Mutations at the interface of a nanobody designed against IscA

The starting design was a nanobody (VHH) modelled against the Fe-S cluster assembly iron-binding protein IscA from a Chloroflexota bacterium. Its three CDR loops and part of its framework lay across a helix, several strands and a glycine-rich loop of the target.

Target sequence: MVQITERASTELRRLLTDHFARPQQGVRLRLNDAGDLAMTIDVPHAGDSIIRRDNLPVLIVDGRLAARLAQRVLDYPAESGTGGGFSLRWRTSEQPQQ

Starting nanobody: QVQLVETGGGLVQAGGSLRLSCATSGFTFSSYLMGWYRQAPGKERELVASIINEGRTEYADSVKGRFTISRDNAKNTISLEMNSLKPDDTAVYYCNIYIVSEDGGDNWGQGTQVTVSS

Modelled complex:
Amino acid sequence: MVQITERASTELRRLLTDHFARPQQGVRLRLNDAGDLAMTIDVPHAGDSIIRRDNLPVLIVDGRLAARLAQRVLDYPAESGTGGGFSLRWRTSEQPQQ
Amino acid sequence: QVQLVETGGGLVQAGGSLRLSCATSGFTFSSYLMGWYRQAPGKERELVASIINEGRTEYADSVKGRFTISRDNAKNTISLEMNSLKPDDTAVYYCNIYIVSEDGGDNWGQGTQVTVSS
Repeated sequence: MVQITERASTELRRLLTDHFARPQQGVRLRLNDAGDLAMTIDVPHAGDSIIRRDNLPVLIVDGRLAARLAQRVLDYPAESGTGGGFSLRWRTSEQPQQ
Repeated sequence: QVQLVETGGGLVQAGGSLRLSCATSGFTFSSYLMGWYRQAPGKERELVASIINEGRTEYADSVKGRFTISRDNAKNTISLEMNSLKPDDTAVYYCNIYIVSEDGGDNWGQGTQVTVSS
């Protein structure tokens, strides 16, 4: 399962509130046709990996994608001027040699 | 590589209309979480309109019935139609599409100024 930083957790919860999510909804990571990760709002389904905070879904990833992201960390680094964005980085000890 | 460019802002009299557009590039436009935010001087950025899964839309109470968000997947654009504008709608308007990048790039454009005179 992908790991998330506290900054990413905070911003995911703000995103859910901003976009009027119900308590059982979390942010789903989805891989598009071009290979980009995108976010949407969804409920958990069977086979999903789920990161929870305060017993509520925060991040939802299907089992196949969760396996592909097992060595990654979702973060929300701050950016000056225009705000931040979500980034996906490697865990420090798990970086690929490519 | 993801780019967002807001256009369509300007000066308008109260009761008037504007249509904002957000041109997007650097990704495949599909079922993403999308929104329009605004920020007035001295205030926090607030979401005013959202497109959620499968095109469901949500609006802040302050703009409900006056603003309409839409998307055109063929043109990779998101639009905000604003009617019955009020001085309190004066703000910089930003579009946002939530994409995760390997480089941690911003999901925000520069915004477009909307000024509503009384």

All structures and outcomes here come from prediction, and no affinity was measured. Numbering is sequential along each chain rather than by an antibody scheme, and residues belong to the nanobody unless marked as the target's.

In CDR3, Val100 sat among target Leu37, Met39, Leu74, Phe86, Ser87 and Leu88. The backbones of Tyr98, Val100 and Ser101 hydrogen-bonded to the target backbone, and Glu102 formed a salt bridge with target Arg72. Leu33, Tyr37, Leu47, Ser50, Ile52 and Tyr98 surrounded His19 on the target helix. Each mutant was built on and compared with the best design so far, called the baseline.

Val100Ser + Gly104Thr + Asp106Asn, all in CDR3, was predicted to be deleterious. The model could not place the mutant reliably. Gly104 and Asp106 had only grazed the target, whereas Val100 had filled a largely hydrophobic pocket. A small polar serine in that pocket was the likeliest cause, although it was not tested alone.

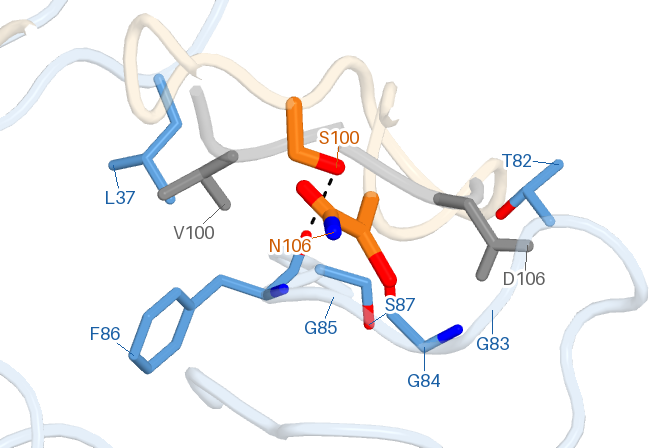
Val100Ser and Asp106Asn near target Leu37 and Thr82 to Ser87, with old side chains gray, new ones orange and target residues blue. These views use one predicted model apiece and draw its polar contacts as dashes; the description keeps to bonds found in a majority of the models.

Ser31Glu in CDR1 was neutral in the prediction and was not kept. The glutamate turned a marginal contact with target Arg30 into a salt bridge, but Tyr98 lost its hydrogen bond to target His19. The gain and loss may have offset each other.

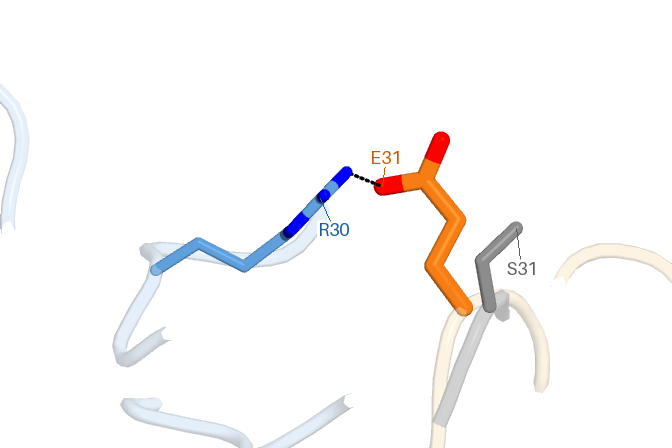
Ser31Glu beside target Arg30.

Phe27Tyr in CDR1 came out ahead in the prediction and became the baseline. The phenylalanine had brushed target Asp36, and the tyrosine made no persistent target contact, so local contacts did not explain the gain. The effect may have been indirect, since Asn107 in CDR3 now packed against target Gly85 and hydrogen-bonded to the backbone of target Phe86.

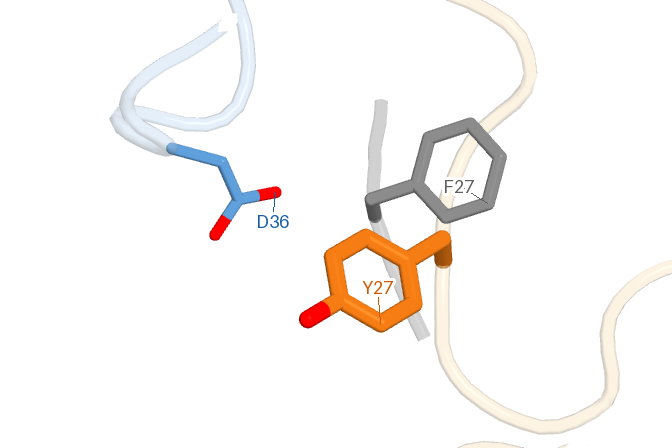
Phe27Tyr beside target Asp36.

With Ser30Thr + Leu33Lys + Asp106Glu, predicted affinity was far lower, and no dependable pose emerged. In CDR1, Ser30 had been peripheral, but Leu33 had rested against target Leu15, His19 and Ile41. Burying a charged lysine in this mostly nonpolar patch was probably costly. The longer glutamate might also have disturbed the hydrogen bonds from Asp106 to target Thr82 and Gly84.

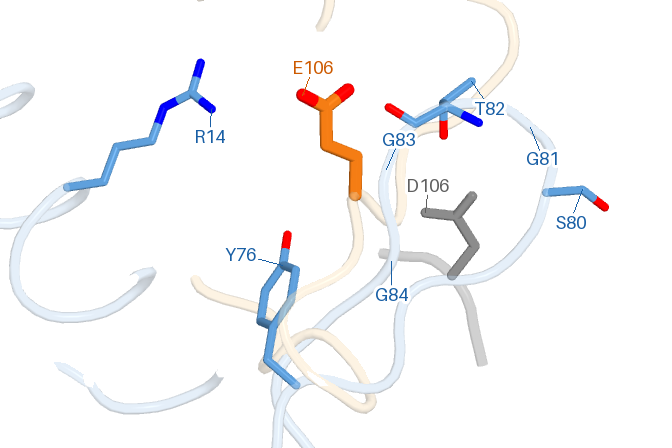
Asp106Glu, laid onto the earlier design's pose, near target Arg14, Tyr76 and Ser80 to Gly84.

Met34His + Ser50Glu + Gly104Asn was far inferior by the score. Its position on the target was uncertain, leaving only the old contacts to interpret. Met34 in CDR1 and Gly104 had contributed little contact, while Ser50 in CDR2 had packed against and hydrogen-bonded to target His19. Glutamate may have been too large for that site, and a polar histidine at 34 could have unsettled the nanobody's own packing.

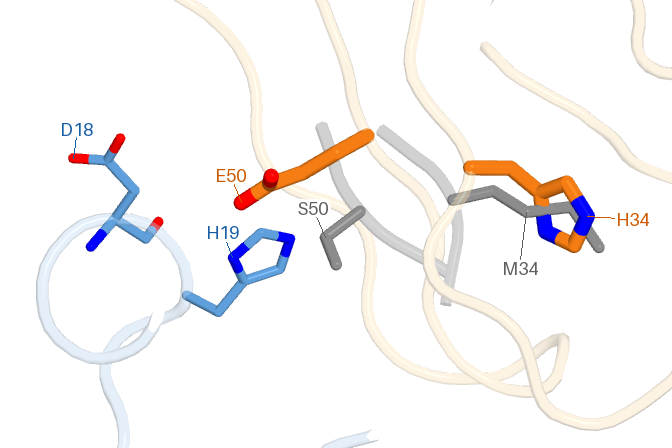
Ser50Glu and Met34His near target Asp18 and His19.

Tyr27Phe + Tyr32Phe + Val100Ile was less likely to bind, by the model. Reverting position 27 undid the earlier improvement, and the Asn107 contacts that had accompanied it disappeared, as did a hydrogen bond from Asn53 to the target Ile41 backbone. Phe32 in CDR1 kept the tyrosine's packing partners. Ile100 stayed in the pocket but lost contact with target Leu88, suggesting that extra bulk brought no better fit.

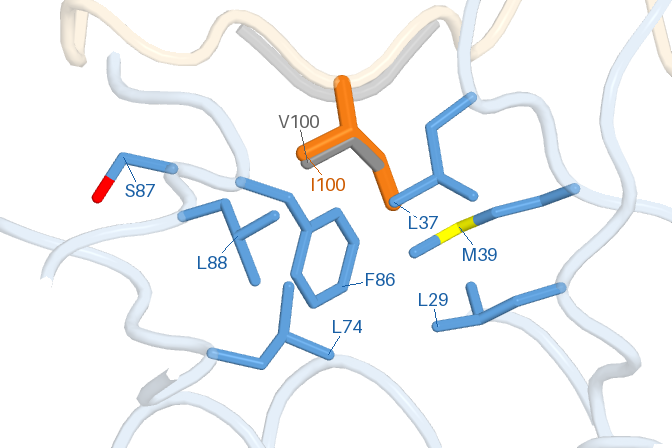
Val100Ile among target Leu37, Met39, Leu74, Phe86 and Leu88.

Tyr32Phe + Met34Leu + Asn53Val came out behind in the prediction. Asn53 in CDR2 had hydrogen-bonded to target Thr40 and the Ile41 backbone, which a valine side chain cannot do. Position 32 kept target Ala38 but lost target Arg30, Asn32 and Thr40, while Leu34 remained marginal. A looser hold on these strands plausibly contributed to the decline.

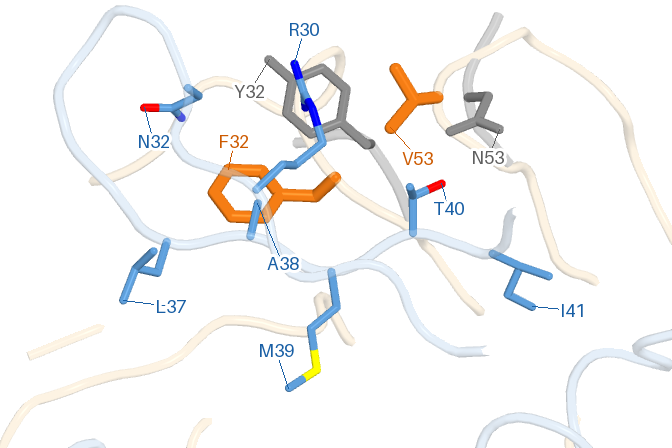
Tyr32Phe and Asn53Val near target Arg30, Asn32, Ala38, Thr40 and Ile41.

Arg56Asn + Tyr59Leu + Ile99Val lowered predicted affinity. In CDR2, Asn56 removed a positive charge close to target Arg22, and position 59 still only skimmed target Phe20. In CDR3, the shorter Val99 gave up the isoleucine's packing against target Asp36 and Ala38, while Asn53 and Asn107 lost hydrogen bonds. Any relief of charge repulsion seemed to be outweighed.

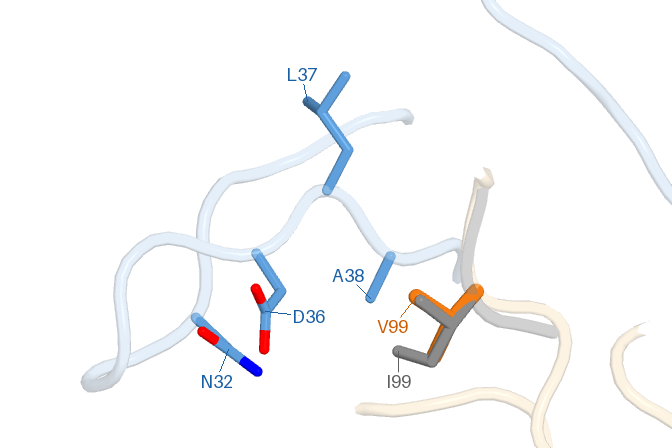
Ile99Val near target Asn32, Asp36, Leu37 and Ala38.

Asp106Ser left predicted affinity about the same and was not adopted. The aspartate had hydrogen-bonded to Thr82 and Gly84 in the target's glycine-rich loop, which the serine scarcely reached. Those bonds apparently added little, perhaps because water competes well for polar groups on a loop.

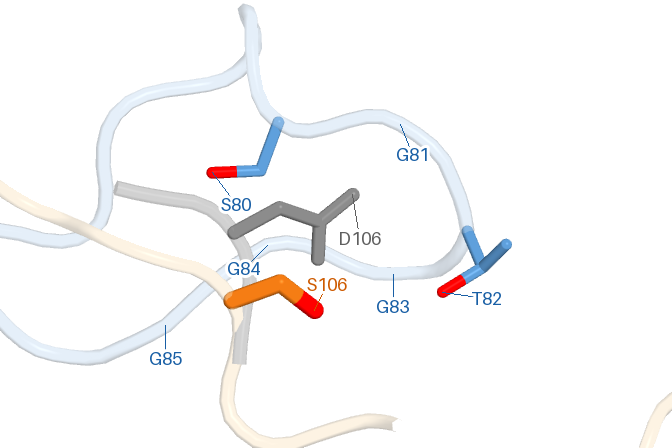
Asp106Ser beside target Ser80 to Gly85.

Gly104Asn was predicted to be neutral, so the baseline still carried only Phe27Tyr. Where glycine had lightly touched target Ser87, asparagine packed against target Pro77, and framework Trp108 gained contact with target Gly84. There was evidently room for a side chain here, but the added contact brought no clear benefit.

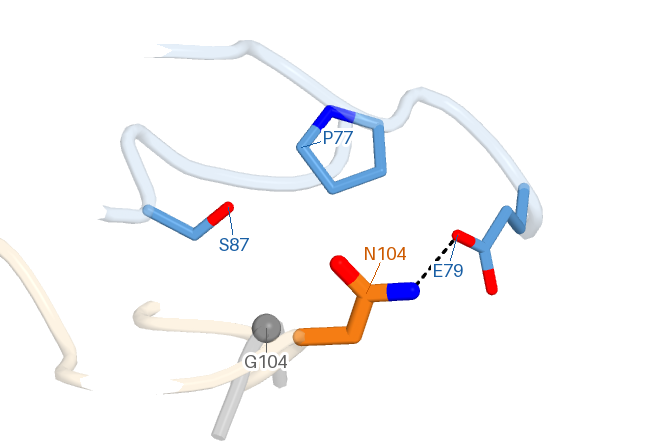
Gly104Asn near target Pro77, Glu79 and Ser87.

Tyr98Ile in CDR3 was inferior by the score. The tyrosine had bridged helix and strand, packing against target Leu15, His19 and Met39, hydrogen-bonding to that histidine and pairing with the methionine's backbone. Isoleucine packed only against target Leu15 and Phe86, and framework Tyr37 also lost its bond to target His19. The site appeared to favor the reach and hydroxyl of tyrosine over a shorter aliphatic group.

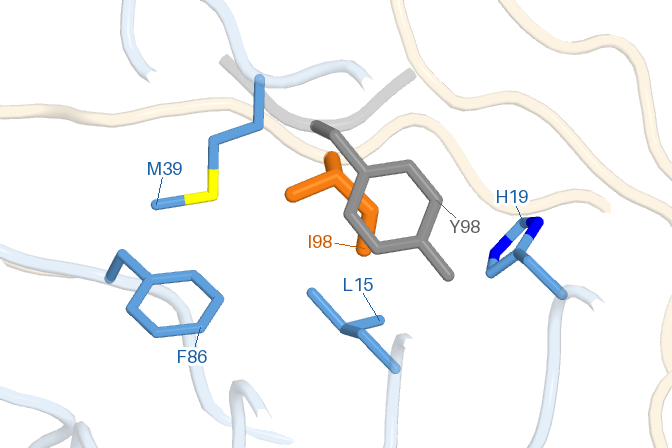
Tyr98Ile among target Leu15, His19, Met39 and Phe86.

Ser31Gly + Glu58Val + Asp106Ser was predicted to be beneficial, and all three mutations entered the baseline. Unlike the serine it replaced, Gly31 made a backbone hydrogen bond to target Arg30. Val58 in CDR2 kept the contact with target Phe20, offering the ring a nonpolar partner, and Ser106 bonded to the target Gly84 backbone. Because Asp106Ser alone had been neutral, the gain probably involved position 31, position 58 or the combination.

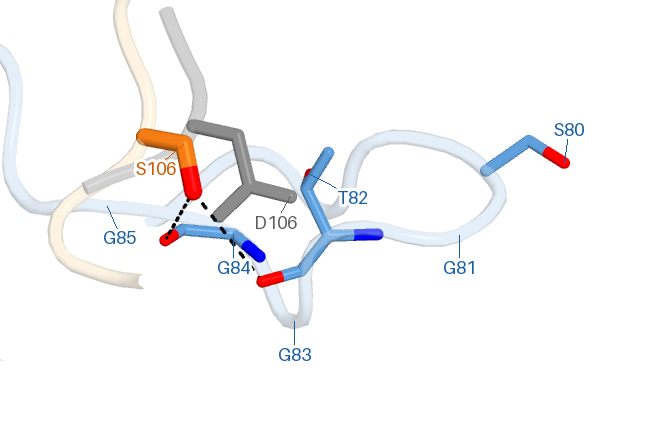
Asp106Ser alongside the target loop from Ser80 to Gly85.

Tyr98Glu + Ile99Val + Glu102Arg fell far behind in the prediction. Reversing the charge at 102 removed the salt bridge to target Arg72 and left the new arginine just grazing target Leu88. Glu98 lost target Phe86 and placed an acidic side chain against the nonpolar target residues Leu15 and Met39. Position 99 made little contact before or after. Either charge change could have been damaging, but this mutant did not separate them.

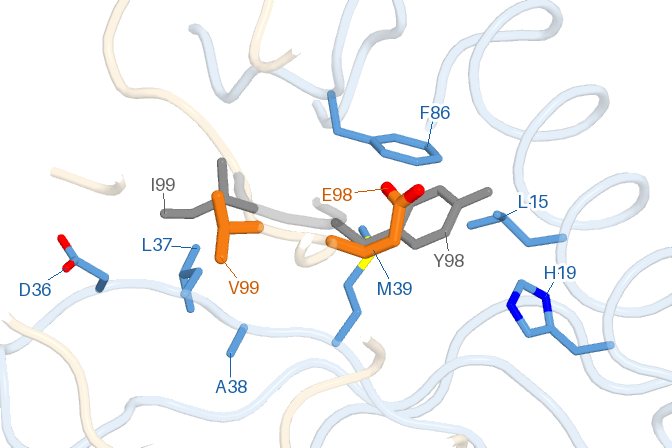
Tyr98Glu and Ile99Val near target Leu15, His19, Asp36 to Met39 and Phe86.

Tyr27Arg was level with the baseline by the score and was not retained. Tyr27 by now packed against target Asp36, and arginine replaced this contact with a salt bridge. However, the hydrogen bonds from Gly31 to target Arg30 and from Tyr32 to target Asn32 were lost, possibly cancelling the value of the charge pair.

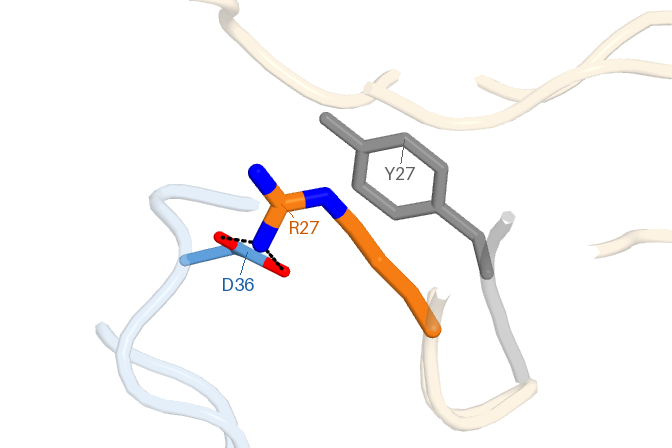
Tyr27Arg beside target Asp36.

For Ile52Leu + Tyr59Thr + Ser106Val, predicted affinity was lower. The CDR2 contacts changed little, with Leu52 still against target His19 and Thr59 only just reaching target Phe20. Val106 lost the serine's hydrogen bond to target Gly84, and neighboring Asn107 lost its backbone pairing with that glycine, although Trp108 gained a bond to it. A branched nonpolar residue may have fitted this stretch of target backbone poorly.

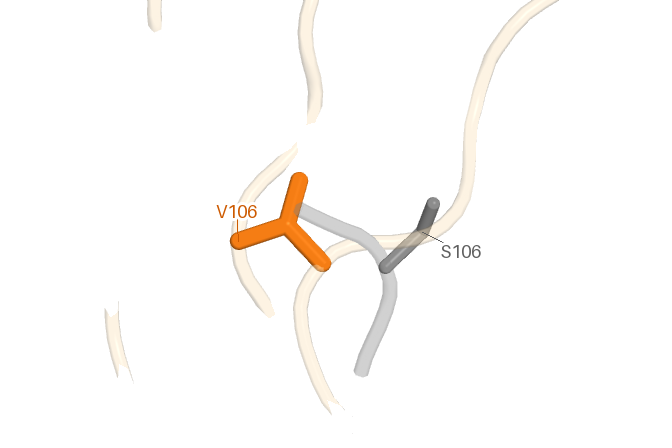
Ser106Val, with the old binder laid onto the new pose and no target residue close enough to be drawn.

Tyr32Val + Ser50Thr + Ile99Phe was superior by the score and became the baseline. Val32 kept the packing against target Ala38 but gave up the tyrosine's hydrogen bonds to target Asn32 and Asp36. Tyr27 and the Thr28 backbone now bonded to target Asn32 instead, suggesting that a smaller residue let CDR1 settle differently. Thr50 preserved the hydrogen bond to target His19 and added packing, consistent with its extra methyl group. Phe99, like the isoleucine, made only slight contact. No single mutation could be credited.

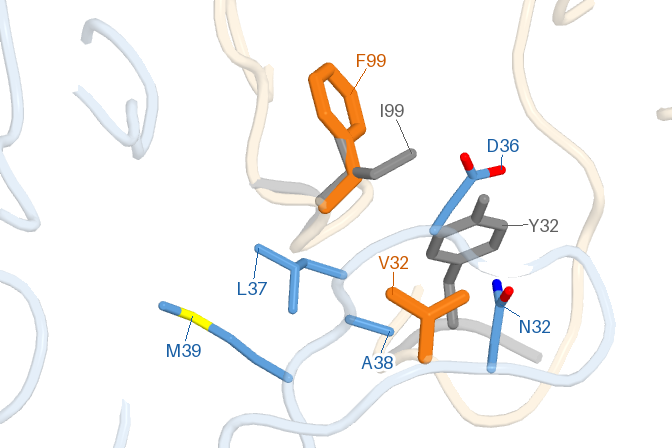
Tyr32Val and Ile99Phe near target Asn32 and Asp36 to Met39.

Glu102Leu was predicted to be strongly deleterious. The leucine packed against target Leu88 but could not replace the salt bridge to target Arg72. In CDR1, Tyr27 and Thr28 also lost their hydrogen bonds to target Asn32. This single mutation showed the importance of the glutamate, whose charge pair may have helped position the whole nanobody.

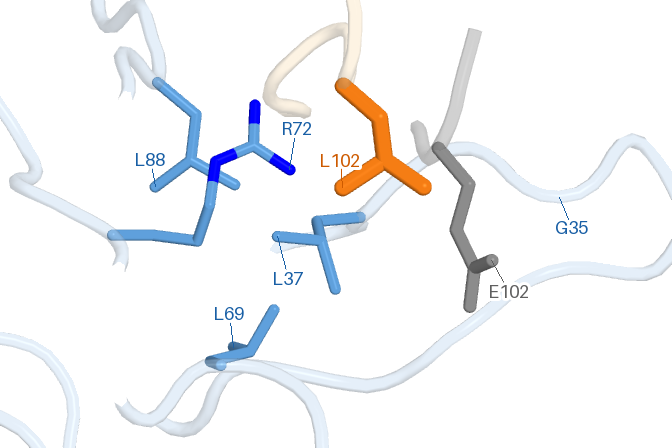
Glu102Leu near target Leu37, Leu69, Arg72 and Leu88, with the old binder laid onto the new pose.

Tyr27Arg, repeated on the newer baseline, made binding less likely by the model. Arginine again formed a salt bridge with target Asp36, but this time it displaced a tyrosine that hydrogen-bonded to target Asn32 and the target Leu37 backbone. The once-neutral mutation had probably become costly because the tyrosine now did more at the interface.

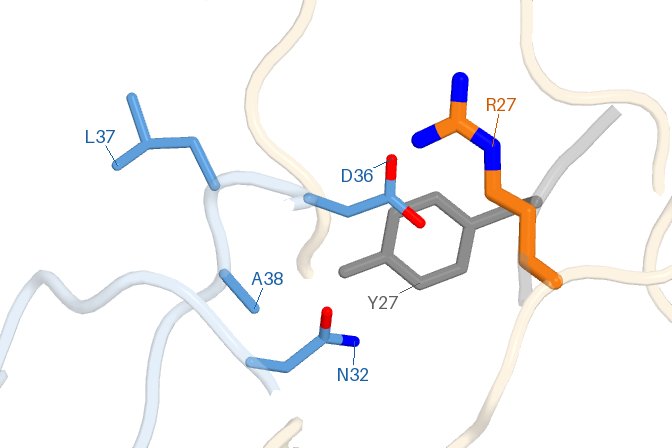
Tyr27Arg near target Asn32, Asp36, Leu37 and Ala38.

The best design overall carried Phe27Tyr + Ser31Gly + Tyr32Val + Ser50Thr + Glu58Val + Ile99Phe + Asp106Ser. It came out far ahead of the starting nanobody in the prediction, with a confidently modelled interface.

Final nanobody: QVQLVETGGGLVQAGGSLRLSCATSGYTFSGVLMGWYRQAPGKERELVATIINEGRTVYADSVKGRFTISRDNAKNTISLEMNSLKPDDTAVYYCNIYFVSEDGGSNWGQGTQVTVSS

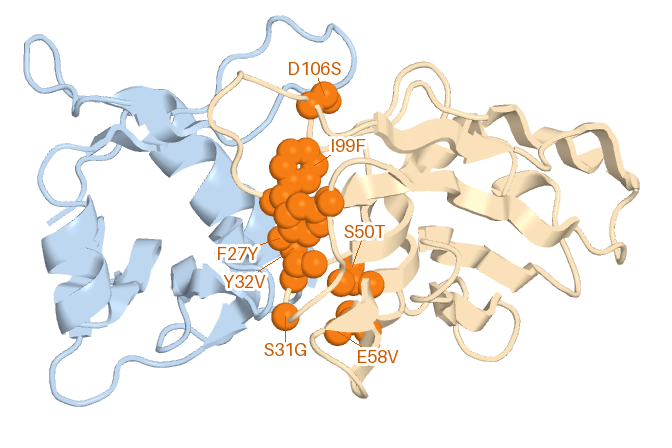
The whole final complex, with the target pale blue, the nanobody pale orange and the side chains that differ from the start as orange spheres.

Overall, the predictions favored a binder anchored by CDR3, with its backbone paired to the target's, a compact hydrophobic Val100 in the pocket, aromatic Tyr98 against target Leu15 and Phe86, and acidic Glu102 opposite target Arg72. Around the target helix, the preferred design had nonpolar Leu33, framework Tyr37 and Leu47, a small hydroxyl-bearing residue at 50 for target His19, and valine at 58 against target Phe20. In CDR1 it had tyrosine at 27 and small residues at 31 and 32, with backbone hydrogen bonds to target Arg30 and Asn32. Polar Ser106 and Asn107 met the glycine-rich loop. Support for the choices at 32, 33, 50, 58 and 100, and for glycine at 31, came only from combined mutations.

The predictions disfavored removing the negative charge at 102 or the tyrosine at 98. They also went against combinations that put a charge at 33, 50 or 98, serine or isoleucine at 100, or valine at 53, 99 or 106. New salt bridges from CDR1 gave no predicted advantage, and each came with the loss of existing hydrogen bonding.